# Side-chain replacements in a minibinder against a YbaB/EbfC family protein

The target was a YbaB/EbfC family nucleoid-associated protein from Saccharothrix, possibly represented here by a single domain. The binding site comprised helical surfaces near both ends of its chain, together with neighbouring loops.

Target sequence: MDPAAYRRLADHLRAVRQGMAGIRASADSPDGLITATVDARGELLDLELNPRVYRDPDADGLSGRIVATVAEATRLAQDQVAALTKRLMP

Starting design, a helical minibinder of 93 residues: MSWYEKLYDKLEELLEALENEEARPEIEELIANNPEDILEVLEDAYFIEKVFYNNMKRKPDEDDPDLEEFIKKIKKILNKLEEIIKEIKRRYS

Predicted structure:
Amino acid sequence: MDPAAYRRLADHLRAVRQGMAGIRASADSPDGLITATVDARGELLDLELNPRVYRDPDADGLSGRIVATVAEATRLAQDQVAALTKRLMP
Amino acid sequence: MSWYEKLYDKLEELLEALENEEARPEIEELIANNPEDILEVLEDAYFIEKVFYNNMKRKPDEDDPDLEEFIKKIKKILNKLEEIIKEIKRRYS
Repeated sequence: MDPAAYRRLADHLRAVRQGMAGIRASADSPDGLITATVDARGELLDLELNPRVYRDPDADGLSGRIVATVAEATRLAQDQVAALTKRLMP
Repeated sequence: MSWYEKLYDKLEELLEALENEEARPEIEELIANNPEDILEVLEDAYFIEKVFYNNMKRKPDEDDPDLEEFIKKIKKILNKLEEIIKEIKRRYS
């Protein structure tokens, strides 16, 4: 690999990483009481619970609803990663 | 070919150059003169490949042989990146 090819690869990798580092995706539970925010890797950045969640008839299922909301946010983040790669490779 | 596959080919070319004792003197000079630059490049690559690995492993997917093959390739690249990053840090930092 010659130095020019190396520099082109290095610049490309930096641009992609910077784009990925900016990805944030959020999802709400169907009732709007749970909001999860994740990054490009699916790492949980924030979890927001409306206090009404504890008065809801499905309070016993709260952990499952949180997991589902995070999974949905993760799918949205994956969509953003796919869109980024499509933009960067015409 | 997806841009992912094109990136993959370029990364493999770089990693082969870094692993080969017969590697071009120009690459060895790059590392020796500016080891922080090559480390940053390799860590950028690691971050990107880790994102793809996590995303592909999380798909609630059927038996897709093409997906499984890509996951194997990504894992191989991640392992090579870890080894080379460690060696450069040990030698130059």

All structures, and the effect of every sequence change, were computed rather than measured. Each variant was compared with its parent, the best design up to that point. Replacements always refer to the binder.

## Leu11Ile and Phe52Tyr

Leu11, in the binder's first helix, grazed target Leu13, while Phe52, in the third, packed against target Met20, Val81 and Thr85. In terms of predicted binding, replacing both was an improvement, and this variant became the parent. Ile11 lightly touched target Leu9, Tyr52 rested on target Thr85, and binder Arg58 gained a salt bridge to target Asp79. Tyrosine's hydroxyl may suit the polar threonine nearby, although neither replacement was tested alone.

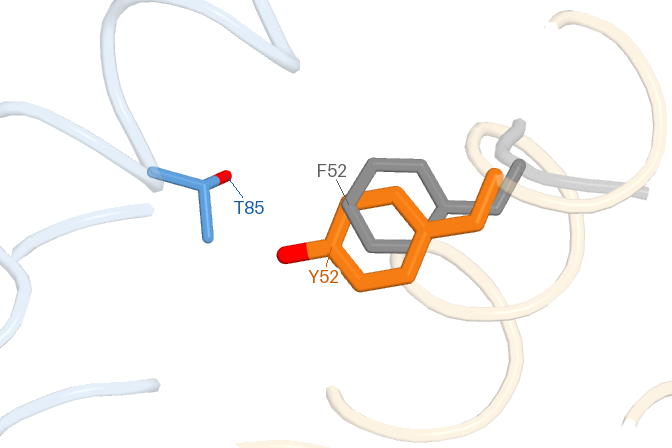
Phe52Tyr beside target Thr85, with the old binder laid onto the new pose, the old side chain gray, the new one orange and the target blue. The close-ups each come from a single predicted structure, whose polar contacts are dashed; the text goes by what most predictions agree on, which may be fewer bonds.

## Glu26Asp, Ile27Phe and Lys73Glu

In the second helix, Glu26 lay against target Pro3, and Ile27 brushed target Met1, Asp2 and Pro3. Lys73, in the fourth, had no lasting contact. The replacements left predicted binding essentially unchanged, and the parent was retained. Asp26 still met target Pro3, Phe27 packed on target Met1 and Tyr6, and Glu73 stayed clear. Extra aromatic packing at this edge apparently offered little.

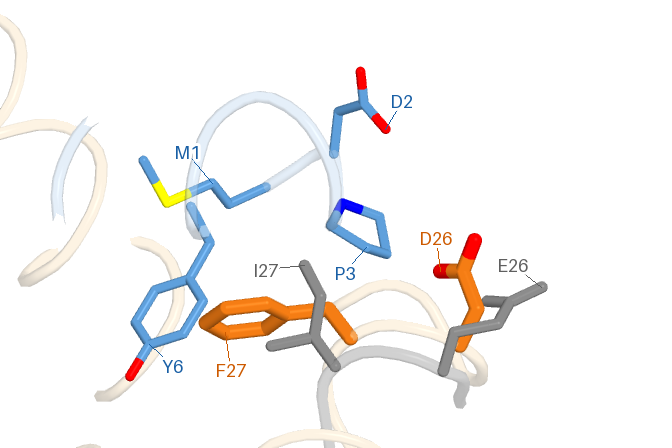
Ile27Phe and Glu26Asp with target Met1, Asp2, Pro3 and Tyr6.

## Leu14Ala and Arg58Ile

Leu14, in the first helix, packed against target Met1, Tyr6 and Leu9. Arg58, in the third, lay on target Arg75, hydrogen-bonded to Gln78 and paired with Asp79. The model suggested lower affinity than before. Ala14 no longer reached target Met1, and Ile58 kept only the packing on target Arg75. Either the smaller hydrophobic surface or the lost polar bonds could have been responsible.

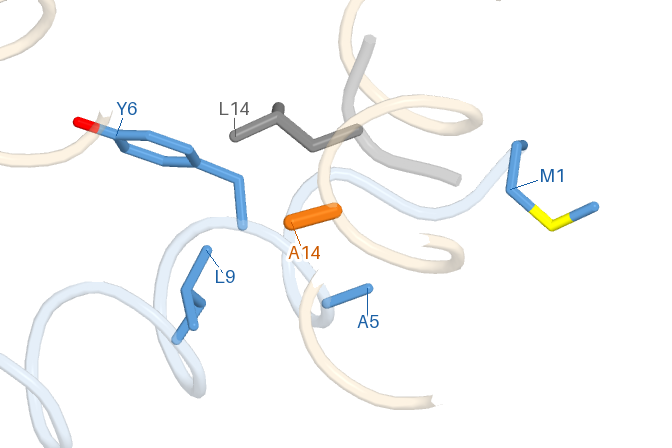
Leu14Ala with target Met1, Ala5, Tyr6 and Leu9.

## Leu14Val, Glu40Tyr and Ala45Val

Leu14 again started against target Met1, Tyr6 and Leu9. In the third helix, Glu40 formed salt bridges with target Arg14 and Arg17, and Ala45 grazed target Leu13. The computed verdict was a large loss. No reliable pose emerged, so new contacts could not be assigned. Removing a charge while introducing two valines, which favor helices less than leucine or alanine, may have been too disruptive.

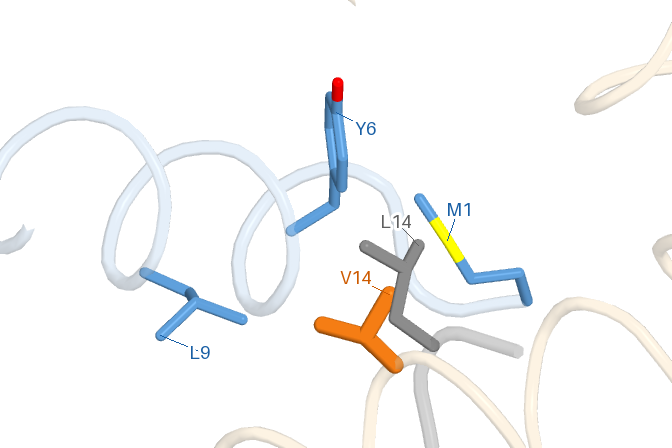
Leu14Val with target Met1, Tyr6 and Leu9.

## Glu40Gln and Ile48Val

Glu40 paired with target Arg14 and Arg17, and Ile48, further along the third helix, packed on target Val16. For predicted binding, this variant was neither a clear gain nor a loss, and it was set aside. Gln40 only skimmed target Arg17, and Val48 made light contact with target Leu13 and Val16. The salt bridges of Glu40 therefore seemed dispensable in this parent.

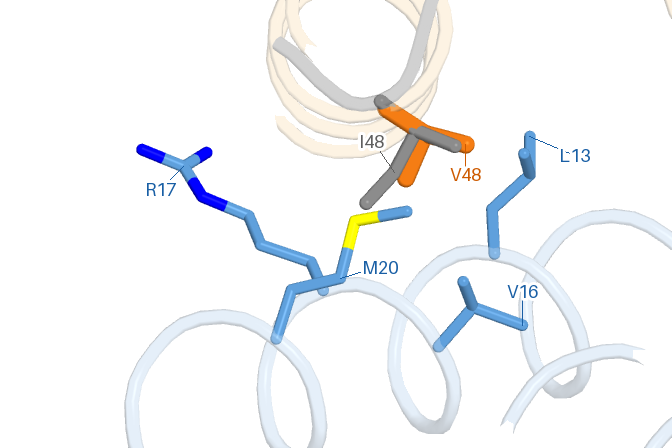
Ile48Val with target Leu13, Val16, Arg17 and Met20, the old binder laid onto the new pose.

## Leu14Ala and Lys59Glu

Leu14 covered target Met1, Tyr6 and Leu9, whereas Lys59, in a loop, had no steady partner. Replacing them greatly weakened predicted binding. Ala14 lost target Met1, and Glu59 made no lasting contact. Elsewhere, binder Lys10, Asp44 and Val51 lost their packing on target Leu9, Arg17 and Val81, respectively. The recurrence of Leu14Ala cast suspicion on it, but the contacts did not clearly explain the size of the decline.

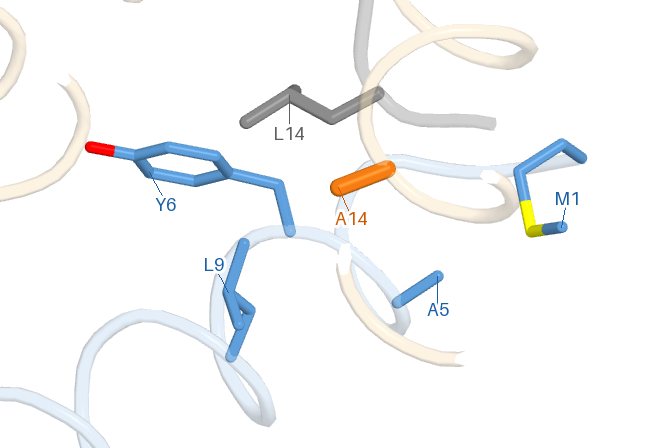
Leu14Ala beside target Met1, Ala5, Tyr6 and Leu9.

## Glu13Gln, Glu40Ile and Tyr52Pro

Glu13, in the first helix, touched target Met1, Glu40 engaged target Arg14 and Arg17, and Tyr52 lay on target Thr85. The model placed affinity far below that of the parent and gave no dependable pose. Proline was the most plausible cause, since it lacks a backbone amide hydrogen and could distort the third helix, although the other replacements may have contributed.

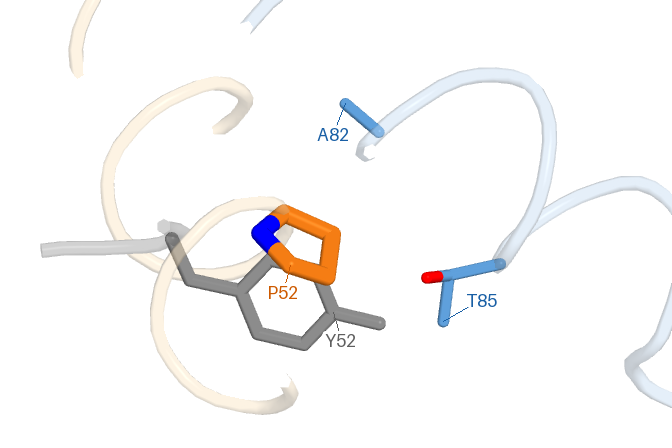
Tyr52Pro with target Ala82 and Thr85.

## Arg24Lys and Glu26Arg

In the second helix, Arg24 barely reached target Asp2, and Glu26 rested on target Pro3. The predicted result was neutral, so the parent stood. Neither Lys24 nor Arg26 held a steady contact. Tolerance of a charge reversal suggested that this end of the helix contributed little.

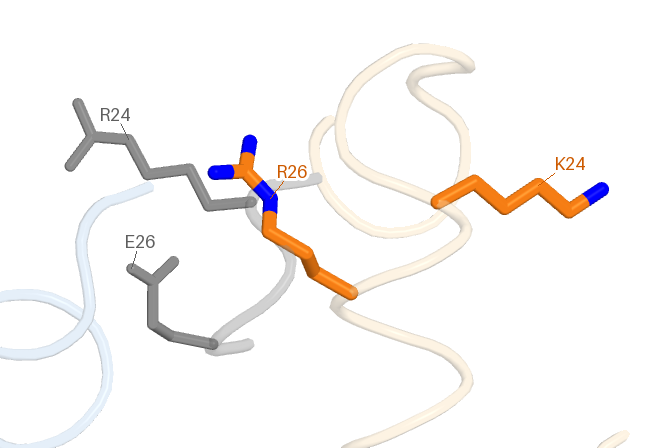
Glu26Arg and Arg24Lys, the old binder laid onto the new pose, with no target residue close enough to be drawn.

## Tyr4Glu, Lys50Asp and Lys59Gln

Tyr4 in the first helix, Lys50 in the third and Lys59 in the loop all lacked stable target contacts. In terms of predicted binding, the replacements were a step forward, and this variant became the parent. Glu4 packed on target Thr85, Asp50 formed a salt bridge with target Arg41, and Gln59 grazed target Gln78.

The pose also shifted. Binder Leu7 and Ile11 settled on target Leu13, and binder Asp37 paired with target Arg7, while binder Glu40 left target Arg17. A more negative binder plausibly suited this arginine-rich surface, but no single replacement could be credited.

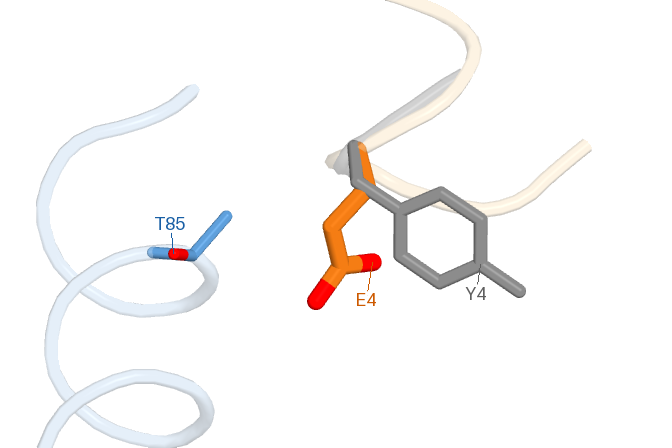
Tyr4Glu beside target Thr85, the old binder laid onto the new pose.

## Lys10Glu and Asp44Thr

Lys10, in the first helix, lay against target Leu9. Asp44, in the third, packed on target Leu13 and formed salt bridges with target Arg14 and Arg17. The replacements weakened predicted binding. Glu10 retained its packing, but Thr44 kept only target Leu13. The pose moved, drawing binder Leu7 and Ile11 off that leucine. Binder Glu40 regained target Arg17, apparently without compensating for the missing aspartate.

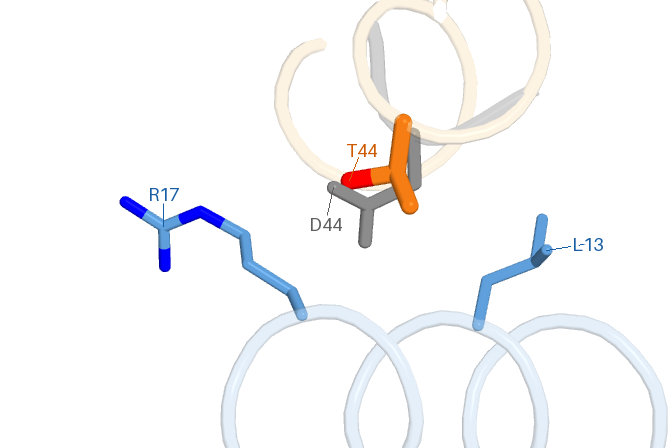
Asp44Thr with target Leu13 and Arg17, the old binder laid onto the new pose.

## Lys10Glu, Leu14Ala and Arg24Tyr

Lys10 and Leu14 both touched target Leu9, with Leu14 also meeting target Met1 and Tyr6. Arg24 had no steady contact. The model suggested much lower affinity than before. Glu10 only brushed target Leu9, Ala14 and Tyr24 packed on target Met1 alone, and binder Asp37 lost its hydrogen bond to target Tyr6. The grip on the target's first helix had probably loosened.

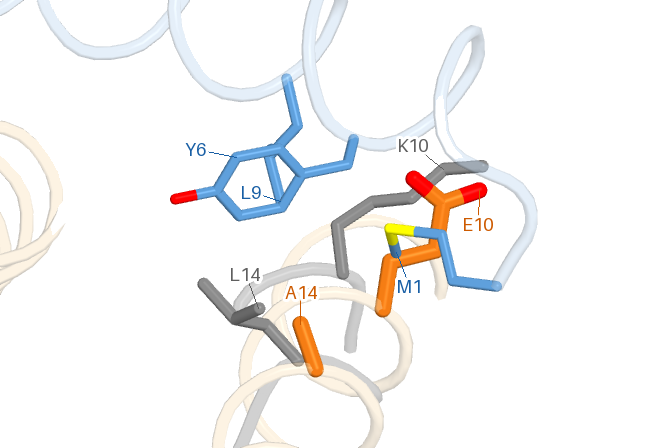
Leu14Ala and Lys10Glu with target Met1, Tyr6 and Leu9.

## Trp3Leu, Ile48Trp and Val51Tyr

Trp3, in the first helix, packed on target Lys86, Met89 and Pro90. In the third, Ile48 contacted target Leu13, Val16, Arg17 and Met20, and Val51 contacted target Met20, Ala40, Arg41 and Val81. The computed outcome was a loss. Leu3 met target Thr85 and Met89, Trp48 exchanged target Leu13 and Arg17 for Val81 and Thr85, and Tyr51 lost target Ala40. Binder Asp44 also separated from target Arg14. The large rings may have crowded the centre, although removing Trp3 could also have mattered.

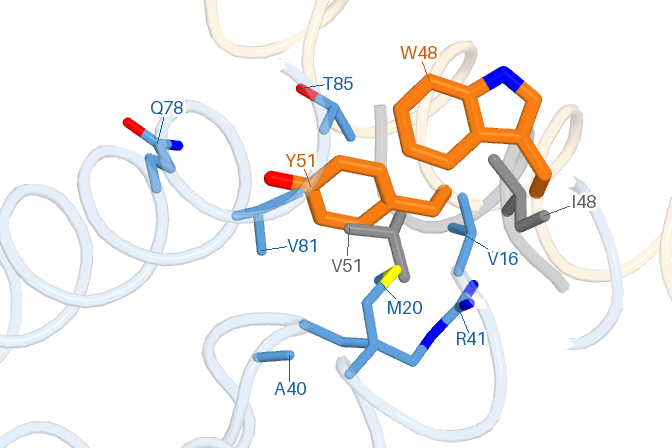
Ile48Trp and Val51Tyr with target Val16, Met20, Ala40, Arg41, Gln78, Val81 and Thr85.

## Ala17Tyr, Ile48Val and Leu78Met

Ala17, in the first helix, and Leu78, in the fourth, had no persistent contacts, while Ile48 spanned target Leu13, Val16, Arg17 and Met20. Predicted binding was about level with the parent, which was kept. Tyr17 reached target Met1, and Met78 stayed off the interface. Val48 lost only target Leu13, which binder Ala45 now packed against, perhaps offsetting the shorter side chain.

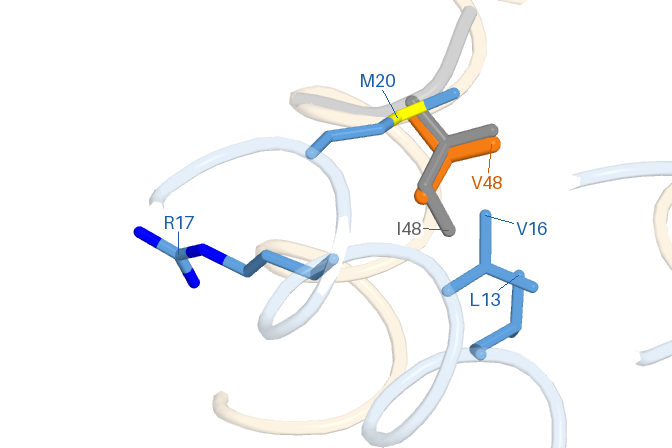
Ile48Val with target Leu13, Val16, Arg17 and Met20.

## Asp44Thr and Ile48Val

Asp44 bridged target Arg14 and Arg17, one helical turn from Ile48 on its patch around target Val16 and Met20. Replacing both reduced the expected strength of binding. The pose shifted, leaving Thr44 on target Leu13 and Val48 on target Thr85. Because Ile48Val had been tolerated in other combinations, the lost aspartate was the likelier cause.

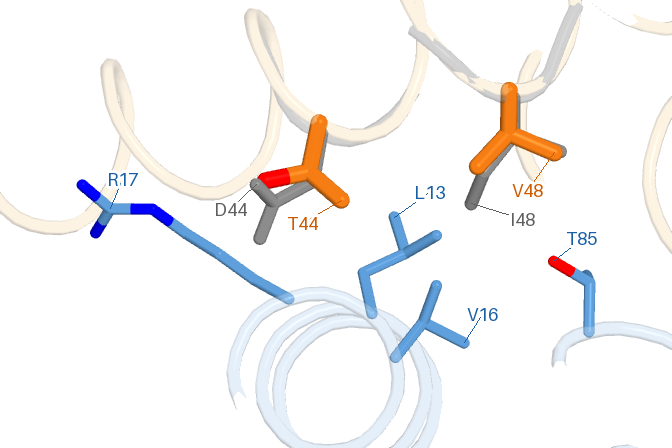
Asp44Thr and Ile48Val with target Leu13, Val16, Arg17 and Thr85, the old binder laid onto the new pose.

## Glu4Thr and Val41Leu

Glu4 rested on target Thr85, and Val41, in the third helix, fitted against target Tyr6 and Ala10. The model indicated a steep fall in affinity. Thr4 had no steady contact, while Leu41 kept both partners and added target Leu13. Binder Asp37, however, lost its hydrogen bond to target Tyr6, and binder Trp3 left target Lys86. Leucine may have been too long for this close fit, though its effect was inseparable from that of Glu4Thr.

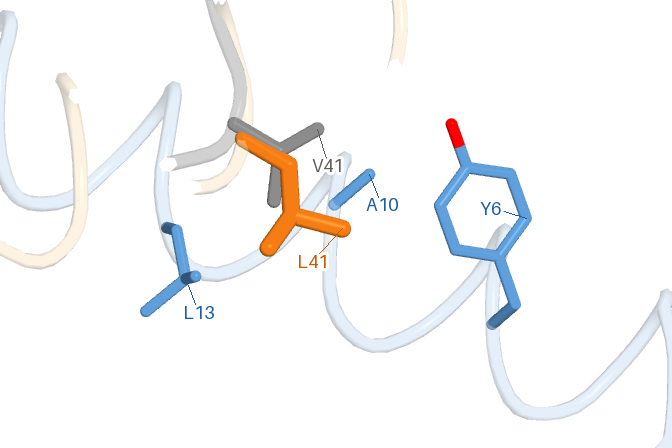
Val41Leu with target Tyr6, Ala10 and Leu13.

## Leu14Ala and Ala17Tyr

Leu14 packed on target Met1, Tyr6 and Leu9, and neighbouring Ala17 had no lasting contact. The prediction for this pair was a decline. Ala14 merely grazed target Met1 and Leu9, and Tyr17 barely reached that methionine. Binder Leu30 and Asp37 both lost contact with target Tyr6. As Ala17Tyr had been tolerated in another combination, the missing leucine was the more probable cause.

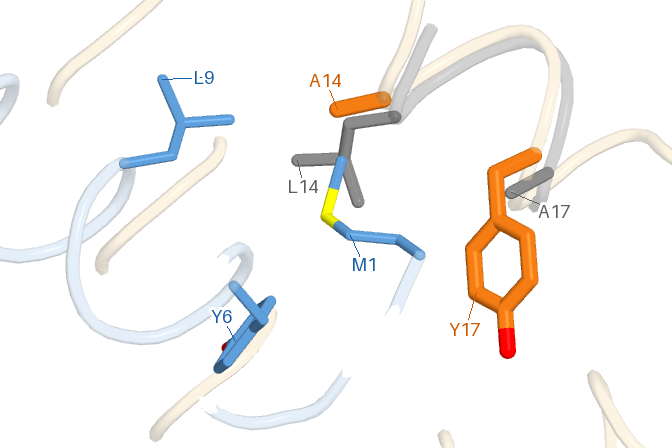
Leu14Ala and Ala17Tyr with target Met1, Tyr6 and Leu9.

## The resulting design and what the target favors

The best design carried Tyr4Glu, Leu11Ile, Lys50Asp, Phe52Tyr and Lys59Gln. It had a confidently modelled interface and was predicted to bind far better than the starting design.

Final sequence: MSWEEKLYDKIEELLEALENEEARPEIEELIANNPEDILEVLEDAYFIEDVYYNNMKRQPDEDDPDLEEFIKKIKKILNKLEEIIKEIKRRYS

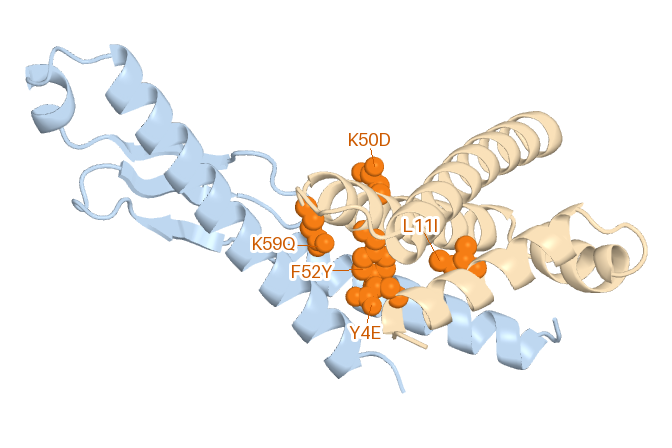
The whole final complex, with the target pale blue, the binder pale orange and side chains that differ from the start as orange spheres.

The predictions favored hydrophobic coverage of the target's first helix. Binder Leu14, Leu30, Ile38 and Val41 surrounded target Tyr6, while binder Leu7 and Ile11 met target Leu13. Every variant that shortened Leu14 fared worse, although each carried other replacements. Around target Met20 and Val81, the favored arrangement was compact aliphatic side chains at binder positions 48 and 51, flanked by aromatic Phe47 and Tyr52, the latter hydrogen-bonding to target Thr85. Binder Trp3 and Glu4 covered the target's C-terminal end.

The predictions also favored acids facing the target's arginines: binder Asp37 opposite Arg7, Asp50 opposite Arg41 and, most clearly, Asp44 opposite Arg14 and Arg17. Binder Glu40 and the peripheral positions 24 and 26 appeared more permissive. Subject to the changes having been tested in combination, the features to avoid were a small residue at binder position 14, loss of the charge at 44, added bulk at 41, 48 or 51, removal of the polar Arg58, and proline within the third helix.